Side-chain swaps in a nanobody against UPF0102 protein G0Q06_04285

The target was UPF0102 protein G0Q06_04285 from Oceanipulchritudo coccoides.

Target sequence: MGVPEFRQSGGLSAFFTESGWGLMENDRQATGEWGERVAERYLRKREGMRFLERRWIHEHGELDLVMRRETVMVFVEVRVRTGEANALAAYQSIGRHKWRVLRRTALAYLRQCRWRPEAVRFDVVGIRRTGAGKFQDLTHWENVGTFGPRFRF

Starting nanobody, numbered sequentially rather than by an antibody scheme: QVQLQESGGGLVQAGGSLRLSCTVSGRIDSDSDIGWFRQAAGKGREFVAAMDLAEDLTYHTDSVKGRFTISKDSAKNTMYLQMNSLKPEDTAVYYCAHMRGGDGRLEESNVDNWGQGTQVTVSS

This is the structural model for those sequences.
Amino acid sequence: MGVPEFRQSGGLSAFFTESGWGLMENDRQATGEWGERVAERYLRKREGMRFLERRWIHEHGELDLVMRRETVMVFVEVRVRTGEANALAAYQSIGRHKWRVLRRTALAYLRQCRWRPEAVRFDVVGIRRTGAGKFQDLTHWENVGTFGPRFRF
Amino acid sequence: QVQLQESGGGLVQAGGSLRLSCTVSGRIDSDSDIGWFRQAAGKGREFVAAMDLAEDLTYHTDSVKGRFTISKDSAKNTMYLQMNSLKPEDTAVYYCAHMRGGDGRLEESNVDNWGQGTQVTVSS
Repeated sequence: MGVPEFRQSGGLSAFFTESGWGLMENDRQATGEWGERVAERYLRKREGMRFLERRWIHEHGELDLVMRRETVMVFVEVRVRTGEANALAAYQSIGRHKWRVLRRTALAYLRQCRWRPEAVRFDVVGIRRTGAGKFQDLTHWENVGTFGPRFRF
Repeated sequence: QVQLQESGGGLVQAGGSLRLSCTVSGRIDSDSDIGWFRQAAGKGREFVAAMDLAEDLTYHTDSVKGRFTISKDSAKNTMYLQMNSLKPEDTAVYYCAHMRGGDGRLEESNVDNWGQGTQVTVSS
């Protein structure tokens, strides 16, 4: 059992970061939407990815973000946490069942997508915020190995 | 039209600190980024740090992470770059930069407006 290789990108700072959102701490739907916007903007601006899809639902699974980097399709699971939890906690909170559902849902997306990427991968973006809802930091785990090196589609 | 005015550059010894300011005037779209690039002698301009105004996110290049902090004072329409633990390799002209959203990358070719630049020199 290993933690996939990850890269902490963006050099993000919580000093004087102020949300333009105006969120209440307890608005869970707005928190999820905020987290997806933050992740998408980070991936676009710092990782050079292009947006393809958000909140794609198939049966009982949901893909938070689908992004493209050159010829690679990147499925992104976004996790937002409040308070003192370290970055690794966001990644570790995704259990085996959730990964199974995500993998099946991603395969369904691929079957319906007309674009044929050369590779696919899962990334995780963990976002921390203060109790007041202000952005603190972001950690990006690339290619968490959900499909394995021999996967074909 | 957007105008950017930098101040706060100067000469400082290695290990020292400086705070750069950039006062922004003119119309700023809600998806704009405002930040800092620097140009060392004989090199191109490289990204240093920026703030995503729509979501109040901050970005830093790896070489300044943990040493430089970008912030803003909305009442004064001013962005700050607090530079701590300065090194001789931080010597450069620092430019305030405005970037419209849309293409997603924080790089020189996507800058829509530049300030005039302020020299930072870090001596050994």

All structures and outcomes here were predicted by computation, and none was measured in an experiment.

The first variant was Asp56Gly/Leu57Ile/Gly102Glu. In the binder's CDR2 loop, Asp56 had no steady partner and Leu57 lay against target Val38 and Phe135, while Gly102 in CDR3 grazed target Arg44. This variant was predicted to bind more tightly than the starting design and became the parent, the design receiving further swaps. Ile57 kept the leucine's contacts and added target Arg41. The binder shifted, its Asp31 forming a salt bridge with target Arg41 and its Gly101 backbone hydrogen-bonding to target Arg44, while its Phe47 left target Arg46. Flexible glycine beside branched isoleucine may have seated CDR2 better, but no swap was isolated.

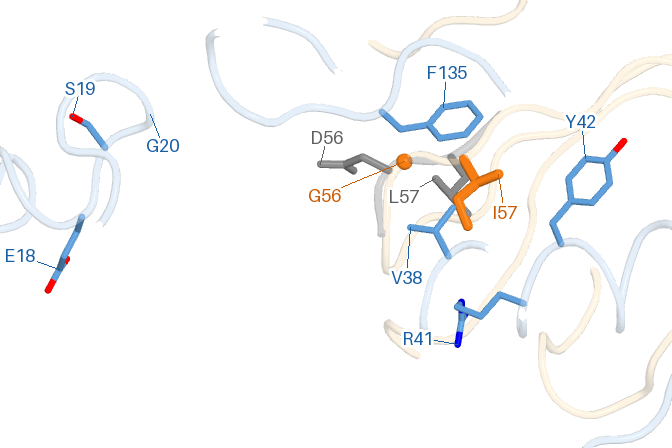
Leu57Ile and Asp56Gly, with old side chains gray, new ones orange, and target residues, including Val38, Arg41 and Phe135, blue. These views use one predicted model apiece and draw its polar contacts as dashes; the text goes by what most predictions agree on, which may be fewer bonds.

Asp52Glu lengthened a CDR2 side chain that formed salt bridges with target Arg41 and Lys45. Basically, the swap pushed predicted binding downward. Glu52 kept those bridges, but the binder moved: its Asp31 and Glu55 lost their bridges to target Arg41 and Arg37, respectively, and its Ile57 left target Val38. Glu55 met target Trp34 and Phe135 instead. Accommodating the extra methylene probably displaced the neighbors.

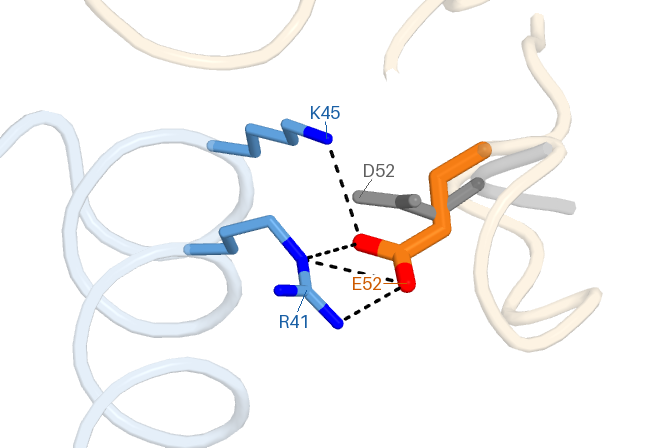
Asp52Glu beside target Arg41 and Lys45.

Ile57Trp/Tyr59Leu/Leu106Val replaced the isoleucine along with CDR2's Tyr59, which rested on target Tyr42, Lys45 and Arg46, and CDR3's Leu106, which held target Lys45 through packing and a backbone hydrogen bond. The prediction was a far looser binder than the parent. No reliable bound arrangement emerged, so new contacts could not be read. Tryptophan may have been too bulky for position 57.

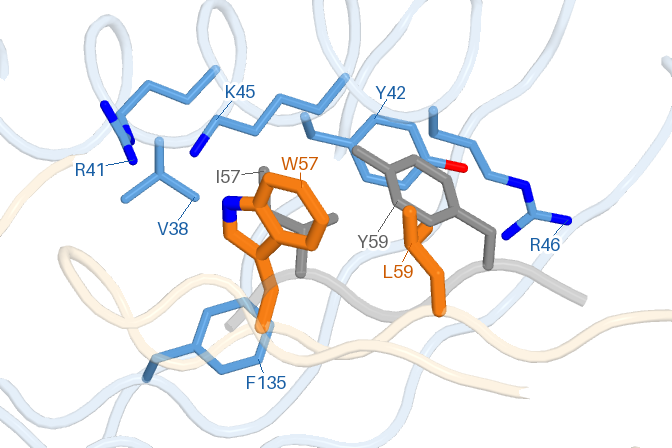
Ile57Trp and Tyr59Leu near target Val38, Tyr42, Arg46 and Phe135.

Gly56Tyr/Tyr59Ser/Leu106Ile changed the same tyrosine and leucine, plus a glycine that only brushed target Phe135. This variant was predicted to bind far less tightly than the parent, and it could not be placed with confidence. Serine was plausibly too short to cover target Tyr42, though the other swaps may have contributed.

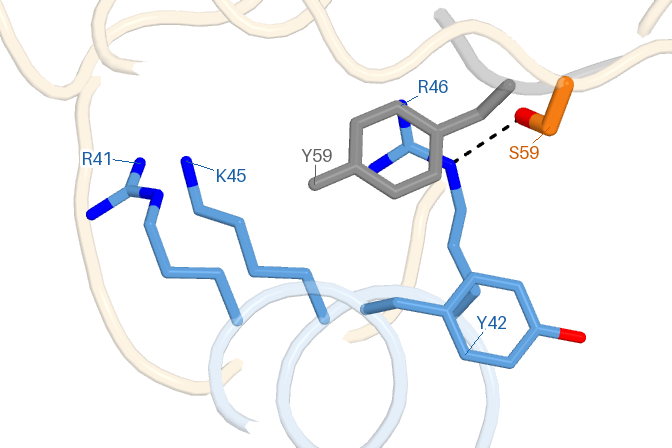
Tyr59Ser facing target Tyr42, Lys45 and Arg46.

Ile57Pro altered only the residue nestled against target Val38, Arg41 and Phe135. It sent predicted binding sharply downward, leaving no trustworthy model of the complex. Proline restricts the backbone and lacks an amide hydrogen, so it probably distorted CDR2 as well as removing isoleucine's hydrophobic contact.

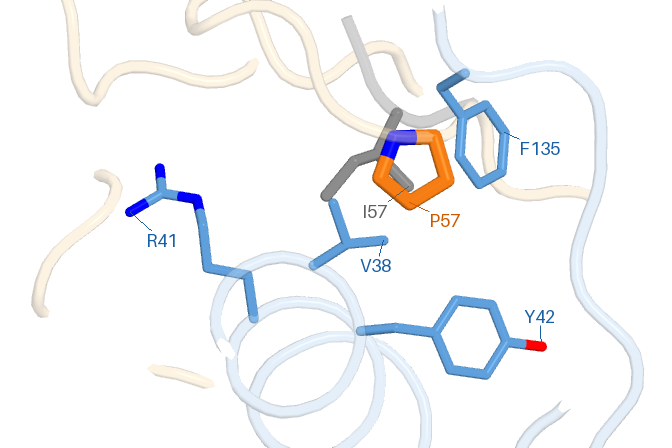
Ile57Pro laid onto the parent's pose, near target Val38, Arg41 and Phe135.

In Glu55Tyr/Gly104Ser, the outgoing CDR2 glutamate had a salt bridge with target Arg37, and the CDR3 glycine skimmed target Arg44 and Lys45. The modelled binder came out tighter than the parent, and both swaps were carried forward. Tyr55 spread across target Trp34, Arg37, Val38 and Arg41, and in the adjusted pose binder Asp62 paired with target Arg46. Ser104 remained peripheral. The likelier contributor was therefore the ring, which could cover nonpolar surface on the target helix, although the swaps were not tried separately.

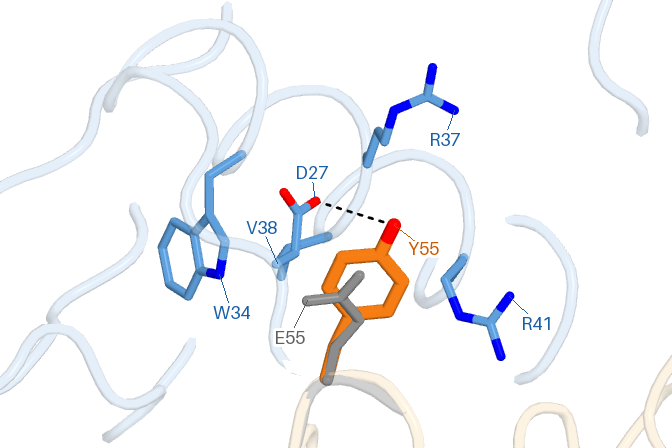
Glu55Tyr near target Trp34, Arg37, Val38 and Arg41, with the old binder laid onto the new pose.

Leu53Arg replaced a CDR2 leucine in faint contact with target Trp21. The variant was predicted to bind less tightly than the parent. Arg53 found no lasting partner, and target Lys45 lost its salt bridge to binder Asp52 and its packing with binder Asp33, though it gained a hydrogen bond to the binder's Gly101 backbone. A positive charge beside Asp52 may have disturbed the pairing with this basic surface.

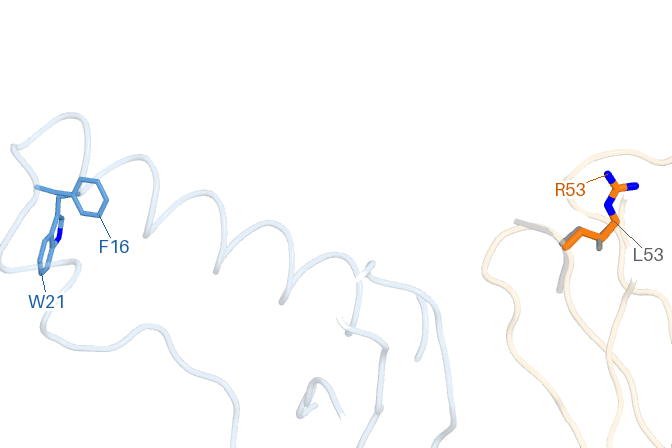
Leu53Arg with target Phe16 and Trp21.

Asp29Tyr/Ser30Met/Tyr59Glu changed CDR1 residues that grazed target Ala14, together with the tyrosine lying on target Tyr42, Lys45 and Arg46. The computed outcome was a much looser binder than the parent, with no dependable placement. Glutamate might seem suited to lysine and arginine, but position 59 may have needed to cover their hydrocarbon stems instead. The CDR1 swaps could also have been responsible.

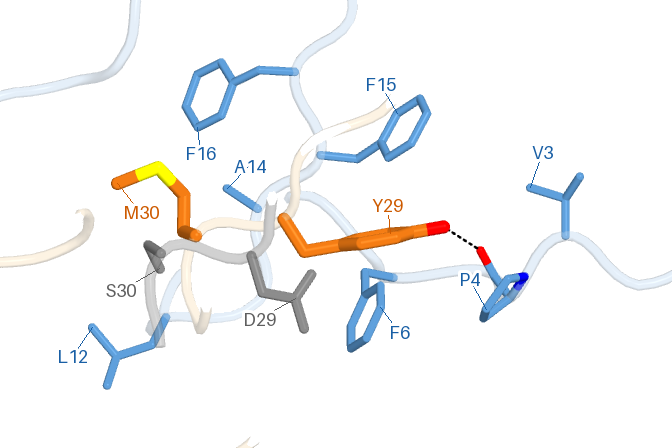
Ser30Met and Asp29Tyr near target Phe6, Ala14 and Phe16.

Tyr55Ser/Glu102Thr/Ser104Arg exchanged the ring on target Trp34, Arg37, Val38 and Arg41, plus CDR3 residues lightly touching target Arg44. Together they drove predicted binding steeply down, and the bound geometry became uncertain. Losing the ring's coverage and adding net positive charge near a basic helix were both plausible causes.

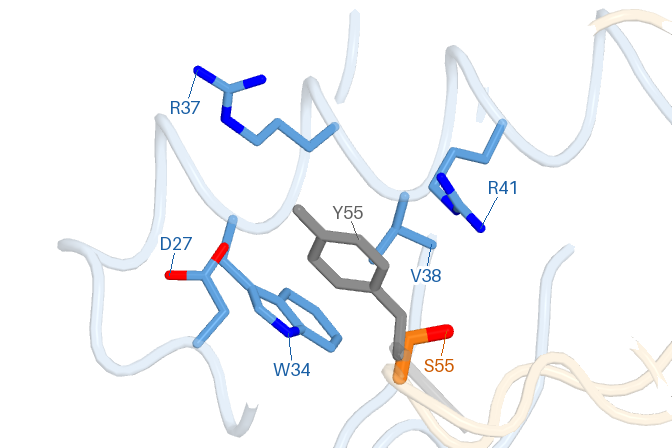
Tyr55Ser laid onto the parent's pose, beside target Trp34, Arg37 and Val38.

Ser30Tyr/Tyr55Thr replaced that same ring and the serine bordering target Ala14. This variant was expected to bind much less tightly than the parent, and it yielded no convincing complex. Threonine offered a hydroxyl but probably could not span the surface tyrosine had covered. Added bulk at position 30 was another possible cost.

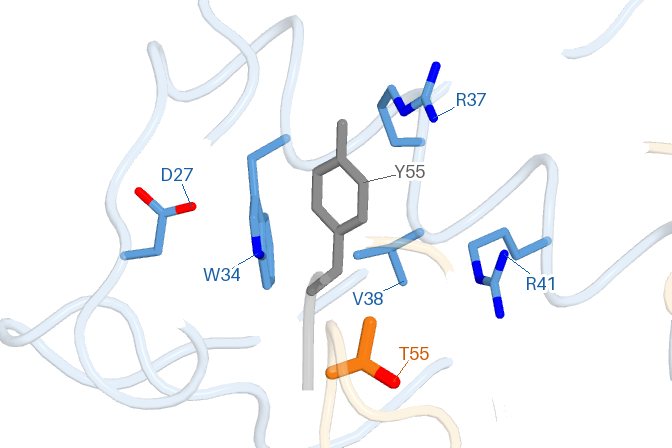
Tyr55Thr facing target Trp34, Arg37, Val38 and Arg41.

Tyr55Gln/Gly101Gln/Leu106Asp again changed the ring, now with a CDR3 glycine close to target Arg44 and Lys45 and the leucine resting on that lysine. In short, predicted binding fell a long way. The contacts could not be established, but trading both tyrosine and leucine for strongly polar side chains presumably sacrificed packing.

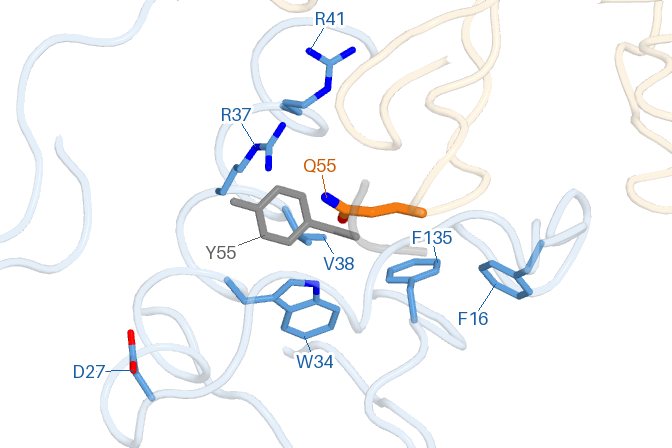
Tyr55Gln among target Trp34, Arg37, Val38 and Arg41.

Ser30Pro/Tyr59Trp revisited the serine near target Ala14 and the tyrosine against target Tyr42, Lys45 and Arg46. The binder was modelled as far looser than the parent, and its position on the target was unresolved. Tryptophan may have been too wide for the site, or proline may have bent CDR1 unfavorably.

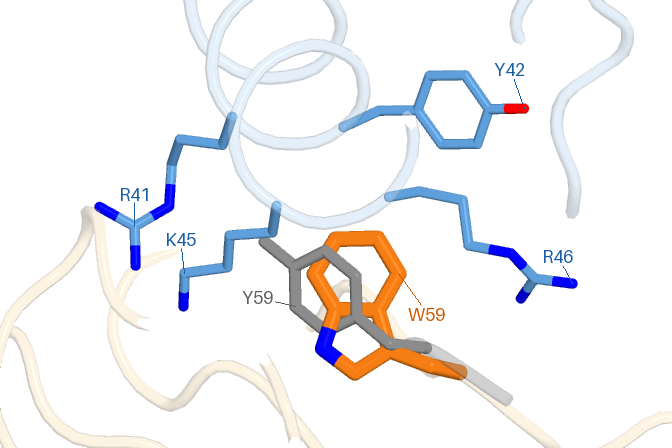
Tyr59Trp beside target Tyr42, Lys45 and Arg46.

Asp31Gln/Asp33Glu/Tyr55Phe changed the CDR1 aspartates bridging to target Arg41 and Lys45, respectively, and removed the hydroxyl from the ring beside target Trp34. The variant was predicted to bind less tightly than the parent. Phe55 retained target Arg37, Val38 and Arg41 but lost Trp34. Gln31 hydrogen-bonded to target Arg41, and Glu33 bridged to both that arginine and target Lys45, which lost its pairing with binder Asp52. The rearranged charges or the missing hydroxyl may have outweighed new hydrogen bonds from the CDR3 backbone to that lysine.

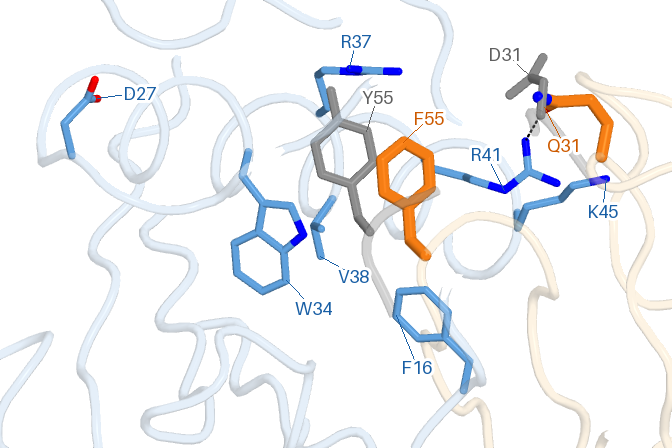
Tyr55Phe and Asp31Gln near target Trp34, Arg37, Arg41 and Lys45.

Leu53Trp/Ile57Leu/Glu102Gly enlarged the residue skirting target Trp21 and restored the starting residues at position 57, on target Val38, Arg41 and Phe135, and position 102, near target Arg44. The combination pushed predicted binding far downward and gave no credible pose. Since the starting design had tolerated Leu57 and Gly102, crowding by tryptophan was a reasonable suspect, though the reversions may also have undone earlier gains.

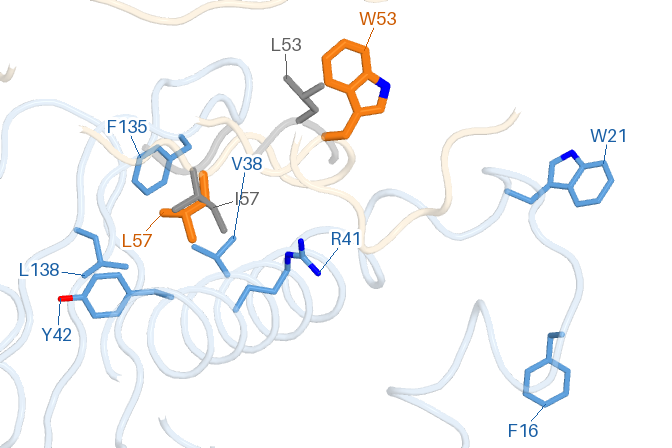
Ile57Leu and Leu53Trp with target Trp21, Val38, Arg41 and Phe135.

Tyr59Met changed only the side chain lying across target Tyr42, Lys45 and Arg46. The prediction was a tighter binder than the parent, and the swap was kept. Met59 held the same partners, while a shift brought binder Phe47 and Leu106 against target Arg46, at the cost of that arginine's salt bridge with binder Asp62. Slender, flexible methionine probably preserved the nonpolar cover while letting its neighbors settle closer.

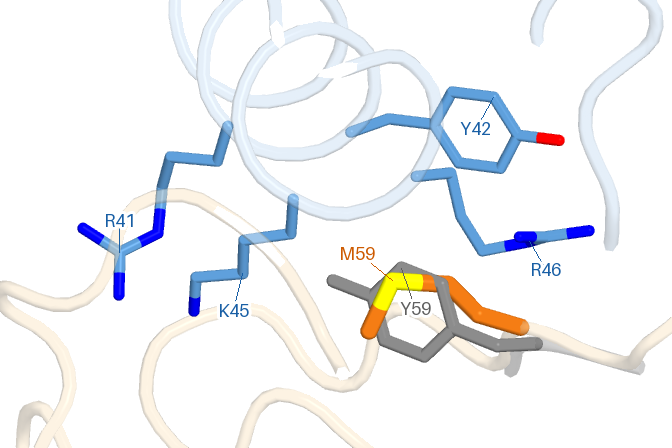
Tyr59Met facing target Tyr42, Lys45 and Arg46.

The best design overall carried Glu55Tyr/Asp56Gly/Leu57Ile/Tyr59Met/Gly102Glu/Gly104Ser. It was predicted to bind far better than the starting nanobody, with a confidently modelled interface.

Final sequence: QVQLQESGGGLVQAGGSLRLSCTVSGRIDSDSDIGWFRQAAGKGREFVAAMDLAYGITMHTDSVKGRFTISKDSAKNTMYLQMNSLKPEDTAVYYCAHMRGEDSRLEESNVDNWGQGTQVTVSS

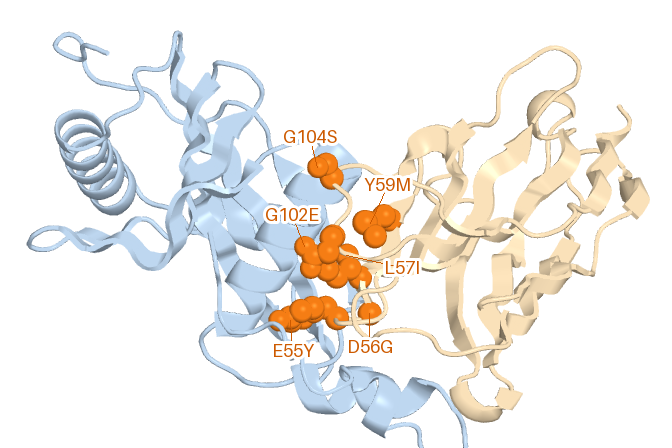
The whole final complex, with the target pale blue, the binder pale orange, and side chains that differ from the start as orange spheres.

The predictions favored a binder that met the target's basic helix, from Trp34 to Glu47, with both nonpolar packing and well-placed acids. CDR2 supplied much of the packing: tyrosine at 55 over target Trp34, Arg37, Val38 and Arg41, isoleucine at 57 against target Val38, Arg41 and Phe135, and methionine at 59 across target Tyr42, Lys45 and Arg46. Short acids supplied the charge pairing, with binder Asp33 meeting target Lys45 and binder Asp52 meeting target Arg41 and Lys45. Binder Gly101, Ser104 and Leu106 made backbone hydrogen bonds to target Arg44 or Lys45, binder Arg105 reached target Glu47 and Gly48, and framework residues Phe47 and His60 held target Arg46.

The clearest things to avoid, each predicted to weaken binding on its own, were a longer acid at binder position 52, arginine at 53 and proline at 57. Serine, threonine or glutamine at 55, tryptophan at 53, 57 or 59, and leucine, serine or glutamate at 59 appeared only in combinations that fared badly, so the case against each was less certain. Overall, the predictions favored side chains whose length and shape fitted the helix, and opposite charge alone was not enough.